# Nanobody design against an HMA domain-containing protein

Target sequence: MKTILVFKTSVWGESQVRQLRPLLNQLVNKDGCWNFDLEDCDNILRVETQAVQAPSIASLLHSNGFHCEELH

Starting nanobody, numbered sequentially along the chain: EVQLLESGGGEVQPGGSLRLSCAASGFTSSILAMSWYRQAPGKQREWVSTILNDGTTNYAESVKGRFTISRDNAKNTLYLQMSSLRAEDTAVYYCATLLIYESDELIDLAFYWGQGTLVTVKP

Co-folded model of the target and the binder:
């Protein structure tokens, strides 16, 4: 059963999305999908996944120097 | 058991250069990324640089143009070439690795830290 995880991030531009794309693809695309909504003032990341946990997404962004906080 | 062993720290004069190394071993899963962090006395640990498994590199603004991260995949060794060093670069530098563990039902990430190597930029 897939869930939708939503995060506030410090990712503000397409070049930063491109930086994260290989990692997000490797982590998520096997069983889900992801997208950024950078027009939102919170720079939203949405992840639809069955297998991936919210702390793993946060760790991925943090390892690349970005802030990441799950929204509920 | 995952082991990260940093070396190459020491004392250097302003404007000088150092090359840090981090040997990684003991892992049974894929390395997703390797990073350098640093912690100056009285400050929080801060991210310095990351190299991804596809070779893509990223840097904190404070070190861009002065530091270069690289990796020797055959040796599983991470490097940080530091140049144009300044007093504010004085810190303990930590190697970190992000591993991915995959089962039939769950994908999990594990983050491992080394013990650190001290870099001192003398006045």
């Amino acid at each position: 059963m897939k869930t939708i995880l939503v995060f506030k991030t410090s990712v503000w531009g397409e070049s930063q999305v491109r930086q994260l794309r290989p990692l997000l693809n490797q982590l998520v695309n096997k069983d889900g999908c992801w997208n950024f909504d950078l027009e939102d003032c919170d720079n939203i990341l949405r992840v639809e996944t069955q297998a991936v946990q919210a702390p793993s997404i946060a760790s991925l962004l943090h390892s690349n120097g970005f802030h990441c906080e799950e929204l509920h | 058991e995952v082991q990260l062993l940093e070396s190459g720290g020491g004392e250097v004069q302003p404007g000088g250069s150092l090359r840090l190394s981090c040997a990684a071993s003991g892992f049974t899963s894929s390395i997703l990324a390797m990073s350098w962090y640093r912690q100056a006395p009285g400050k929080q640990r801060e991210w310095v640089s990351t190299i991804l498994n596809d070779g893509t590199t990223n840097y904190a603004e404070s070190v861009k143009g002065r530091f270069t991260i690289s990796r020797d995949n055959a040796k599983n060794t991470l490097y940080l070439q530091m140049s144009s060093l300044r007093a504010e670069d004085t810190a303990v530098y930590y190697c970190a690795t992000l591993l991915i563990y995959e089962s039939d039902e769950l994908i999990d990430l594990a983050f491992y830290w080394g013990q650190g190597t001290l870099v001192t930029v003398k006045p």

All structures and outcomes here are computed predictions, untested by experiment.

## Candidate 1

For binder mutations Leu109 to Ala and Phe111 to Met, both in CDR3, predicted binding is much higher. The starting design has no reliable pose. Now Ala109 rests against target Leu27 and Ser56, hydrogen bonding to the serine through its backbone, and Met111 meets target His62 and Ser63. Smaller or more flexible side chains may let the loop settle against these helices. Both mutations are kept.

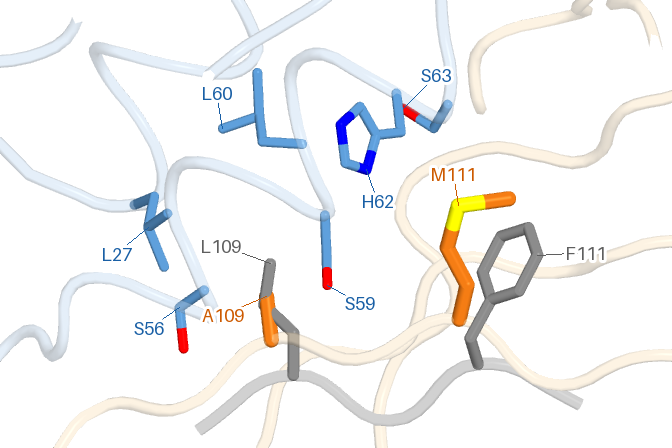
Leu109 to Ala and Phe111 to Met near target Leu27, Ser56, His62 and Ser63, with old side chains gray, new ones orange and target residues blue. Throughout, dashed lines are the polar contacts of just the one model drawn; the discussion ignores those that don't recur across predictions.

## Candidate 2

With Leu98 to Tyr and Glu102 to Tyr in CDR3, modelled binding deteriorates sharply versus the best design so far. Leu98 previously lay against target Ser59, Leu60 and Ser63, and Glu102 formed a salt bridge with target Lys30. No dependable pose remains, perhaps through crowding or the lost charge, and both mutations are dropped.

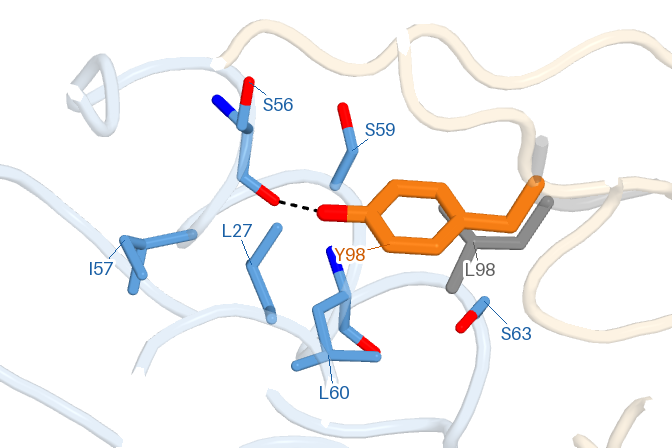
Leu98 to Tyr near target Ser59, Leu60 and Ser63.

## Candidate 3

Leu32 to Asn in CDR1 and Asn58 to Tyr in CDR2 are evaluated together, and the prediction is favorable. The pose shifts: position 32 eases away from target Gln26, and position 58 moves from target Gln19 to Pro22, a plausible partner for an aromatic ring. Framework Tyr37 now hydrogen bonds to target Asn64, and binder Trp47 moves onto target Gln19. Both mutations carry forward.

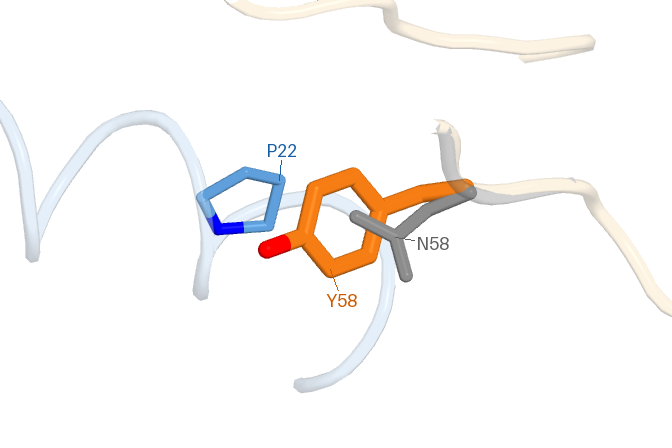
Asn58 to Tyr beside target Pro22, with the old binder laid onto the new pose.

## Candidate 4

With Tyr58 to Thr and Ile100 to Gly, binding drops steeply, per the model. Tyr58 covered target Pro22, and Ile100 in CDR3 leaned on target Gln26. Both replacements remove nonpolar surface, which may explain why no convincing pose emerges. Neither is kept.

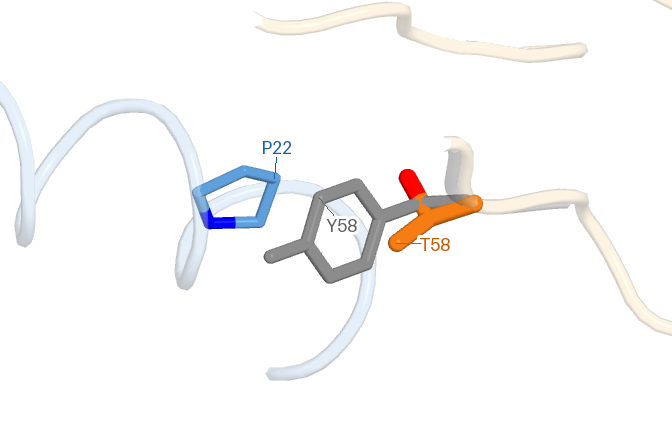
Tyr58 to Thr beside target Pro22, overlaid on the earlier pose.

## Candidate 5

For Asn32 to Leu and Leu106 to Ser, predicted binding is much lower. Leu32 regains closer contact with target Gln26, and position 106 in CDR3 still meets target Gln53. The cost may be indirect, since binder Ile100 leaves target Gln26 and binder Asp108 loses its hydrogen bond to target Ser56. The pair is discarded.

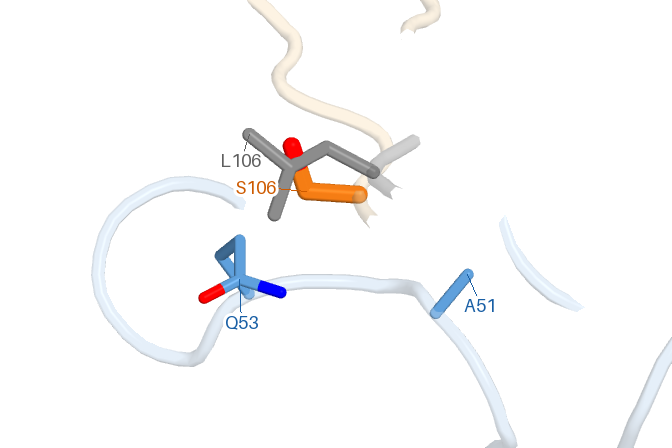
Leu106 to Ser near target Ala51 and Gln53.

## Candidate 6

With Asn32 to Ser and Tyr58 to Phe, computed binding deteriorates versus the best design so far. Ser32 gains a hydrogen bond to target Gln26, but the pose shifts. The ring at 58 trades target Pro22 for Gln19, and framework Tyr37 lets go of target Asn64. This apparent partial reversal of candidate 3 is not kept.

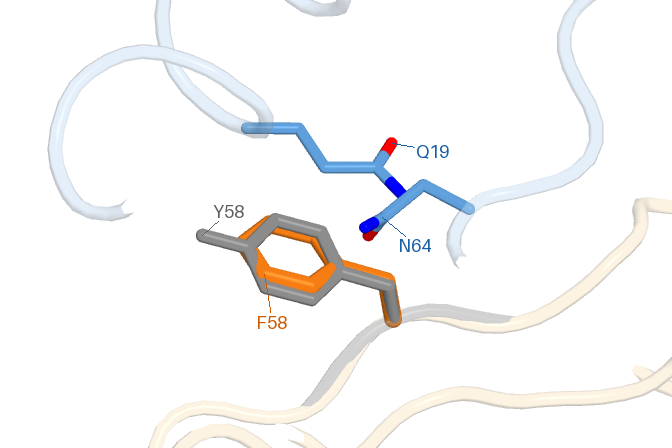
Tyr58 to Phe with target Gln19 and Asn64, the old binder laid onto the new pose.

## Candidate 7

Ile100 to Tyr and Met111 to Tyr are evaluated, and the prediction is strongly unfavorable. Ile100 touched target Gln26, while Met111 nestled among target Leu23, Leu60 and Ser63. The variant cannot be placed reliably, suggesting that at least one site lacks room for a rigid ring. Both are dropped.

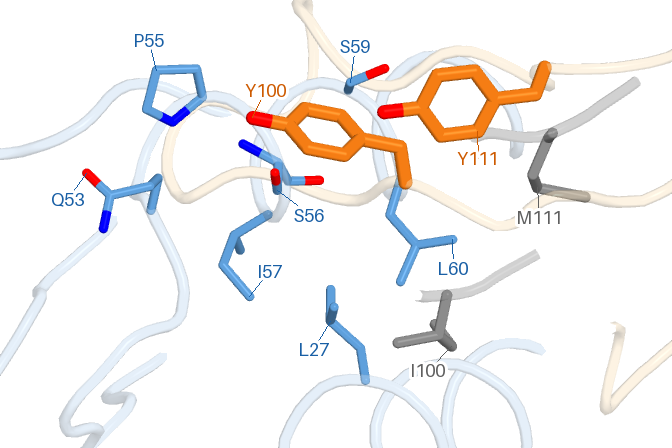
Ile100 to Tyr and Met111 to Tyr near target Leu27, Ser56 and Leu60, overlaid on the earlier pose.

## Candidate 8

With Ile107 to Met and Ala109 to Ile in CDR3, binding drops, per the model. Met107 preserves the contacts with target Ala51 and Val52 and adds a backbone hydrogen bond to target Ser56. Ile109 reaches beyond target Leu27 to Ser59 and Leu60, while binder Met111 loses that last contact, possibly displaced by its larger neighbor. Neither mutation stays.

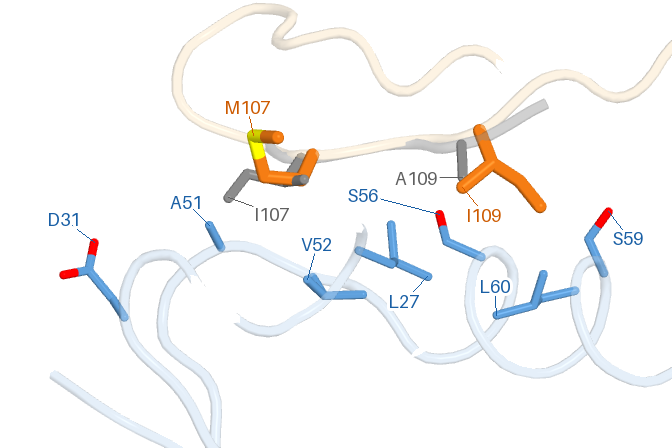
Ile107 to Met and Ala109 to Ile near target Leu27, Ala51, Val52 and Leu60.

## Candidate 9

For Asn32 to Phe and Tyr58 to Asn, predicted binding is much lower, with no trustworthy pose. A bulky ring replaces a residue that only grazed target Gln26, and the ring on target Pro22 disappears. Either could be responsible, and both are set aside.

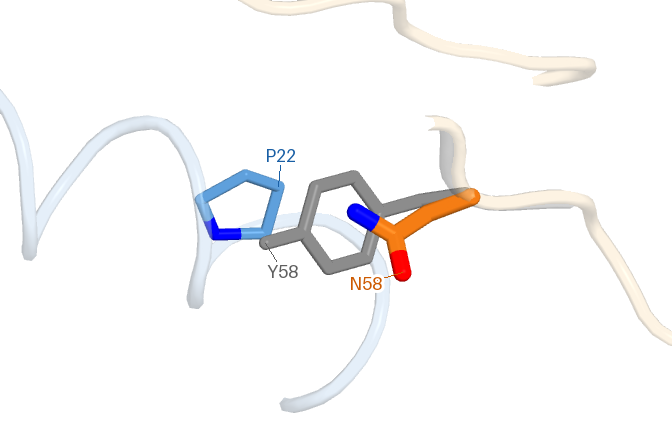
Tyr58 to Asn beside target Pro22, overlaid on the earlier pose.

## Candidate 10

With Leu52 to Thr in CDR2 and Ala110 to Lys in CDR3, modelled binding improves over the best design so far. Leu52 grazed target Pro22, and Thr52 grazes target Gln26 as well. Position 110 makes no lasting contact before or after. Binder Asn32 gains a hydrogen bond to target Gln26, so the benefit may be indirect. Both mutations carry forward.

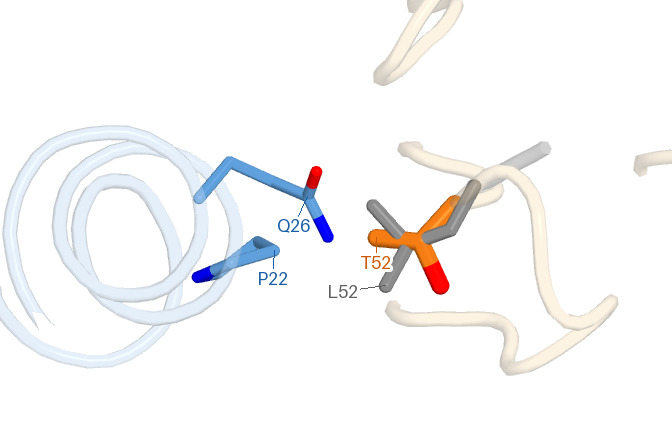
Leu52 to Thr near target Pro22 and Gln26.

## Candidate 11

Asn32 to His and Leu98 to Met are evaluated, and the prediction is unfavorable. His32 retains the hydrogen bond to target Gln26, Met98 still meets target Leu23 and Gln26, and binder Thr52 draws closer to that glutamine. These contacts do not explain the decline. Neither mutation is kept.

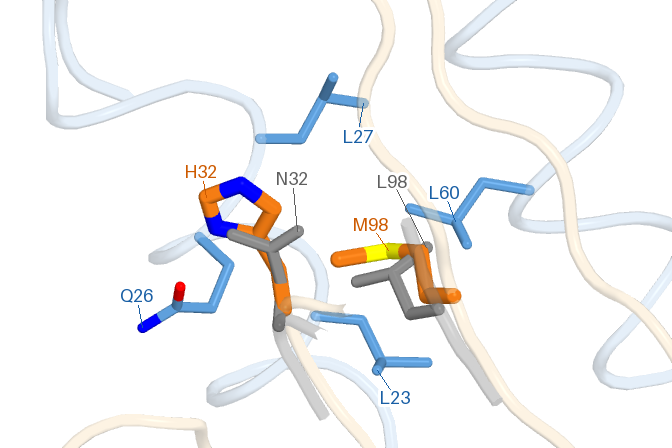
Leu98 to Met and Asn32 to His near target Leu23 and Gln26.

## Candidate 12

With Thr50 to Ile in CDR2 and Ile100 to Leu, binding drops, per the model. Ile50 extends from target Pro22 to Leu23 too, and Leu100 keeps the contacts with target Gln26 and Leu27. Despite new backbone hydrogen bonds, binder Asn32 loses target Gln26 and binder Trp47 loses target Arg18, which may outweigh the gains. The pair is dropped.

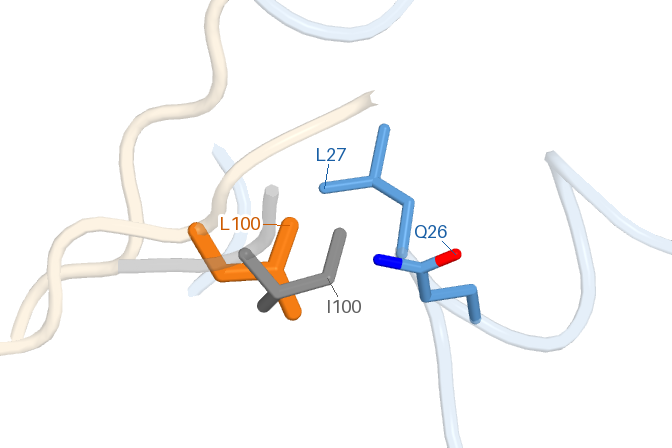
Ile100 to Leu beside target Gln26 and Leu27.

## Candidate 13

For Asn53 to Ser in CDR2 and Ile100 to Phe, predicted binding is much lower, and the pose becomes uncertain. Asn53 only brushed target Gln26, whereas Ile100 sat against target Gln26 and Leu27, making the new ring the likelier cause. Neither mutation stays.

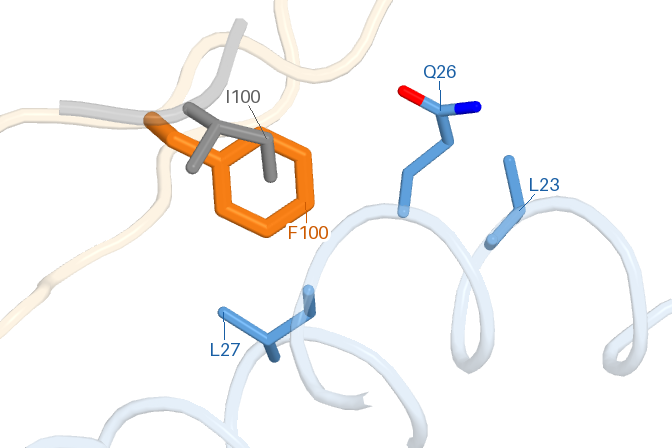
Ile100 to Phe near target Leu23, Gln26 and Leu27, overlaid on the earlier pose.

## Candidate 14

With Thr52 to Phe and Glu102 to Trp, computed binding deteriorates sharply versus the best design so far, leaving no reliable pose. Tryptophan cannot replace the salt bridge to target Lys30, and phenylalanine may crowd target Pro22 and Gln26, which threonine only skimmed. Both are discarded.

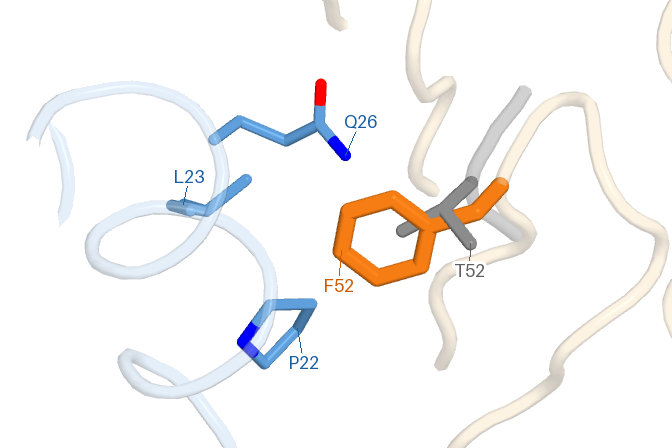
Thr52 to Phe near target Pro22, Leu23 and Gln26, overlaid on the earlier pose.

## Candidate 15

Thr50 to Val and Leu98 to Tyr are evaluated, and the prediction is strongly unfavorable. Val50 stays on target Pro22, but position 98 moves from target Leu23 and Gln26 to Leu27 and Leu60. As in candidate 12, binder Asn32 and Trp47 lose target Gln26 and Arg18, respectively. Both candidates remove the hydroxyl at 50, so that may matter alongside tyrosine's bulk. Neither mutation is kept.

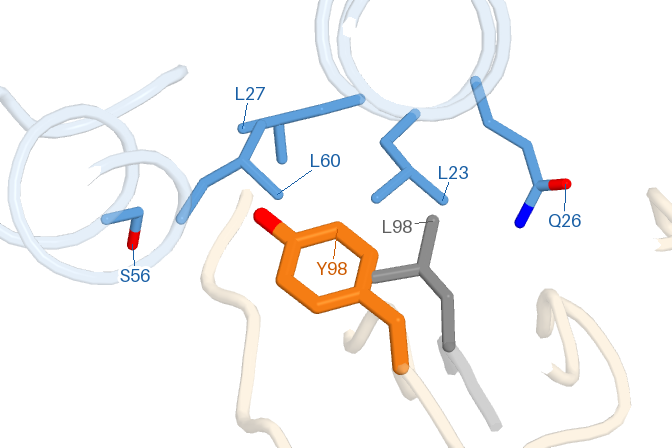
Leu98 to Tyr near target Leu23, Gln26, Leu27 and Leu60.

## Candidate 16

With Leu98 to Ile and Leu106 to Tyr, binding holds about steady, per the model. Ile98 stays on target Leu23 and swaps packing against target Gln26 for a backbone hydrogen bond, which binder Ala33 also gains. Tyr106 meets target Gln53 as leucine did. The replacements seem tolerated, but are not carried forward.

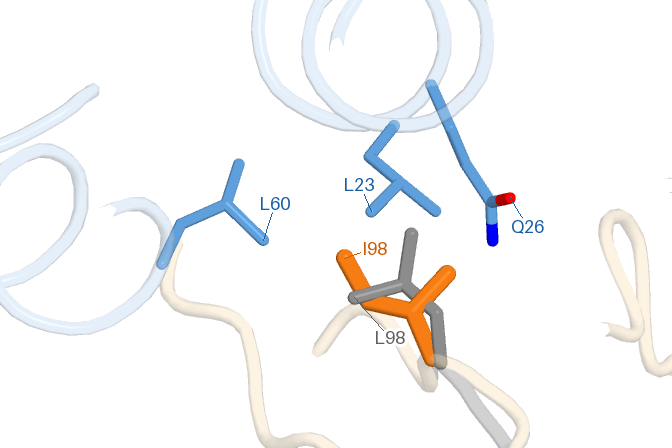
Leu98 to Ile near target Leu23, Gln26 and Leu60.

## What the target wants

The overall best is candidate 10, predicted to bind far better than the start. It carries Leu32 to Asn, Leu52 to Thr, Asn58 to Tyr, Leu109 to Ala, Ala110 to Lys and Phe111 to Met.

Final sequence: EVQLLESGGGEVQPGGSLRLSCAASGFTSSINAMSWYRQAPGKQREWVSTITNDGTTYYAESVKGRFTISRDNAKNTLYLQMSSLRAEDTAVYYCATLLIYESDELIDAKMYWGQGTLVTVKP

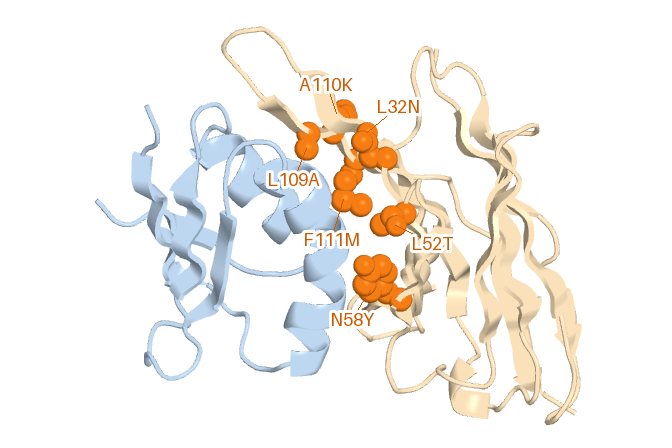
The final complex, with the target pale blue, the binder pale orange and side chains that differ from the start as orange spheres.

Mutations come in pairs throughout, so preferences at single positions are inferences. The predictions favor nonaromatic, nonpolar CDR3 side chains against the helical surface around target Leu23, Leu27 and Leu60: Leu or Ile at 98, Ile at 100, small Ala at 109 and flexible Met at 111. Binder Ile107 adds a backbone hydrogen bond with target Ala51.

Around this core, they favor binder Tyr58 and Thr50 on target Pro22, hydrogen bonds from binder Asn32, Tyr37 and Asp108 to target Gln26, Asn64 and Ser56, and salt bridges from binder Glu102 and Glu61 to target Lys30 and Arg18, respectively. They disfavor aromatic rings at binder positions 98, 100 and 111, replacing the acid at 102 with a ring, and shrinking the side chains at 58 or 100.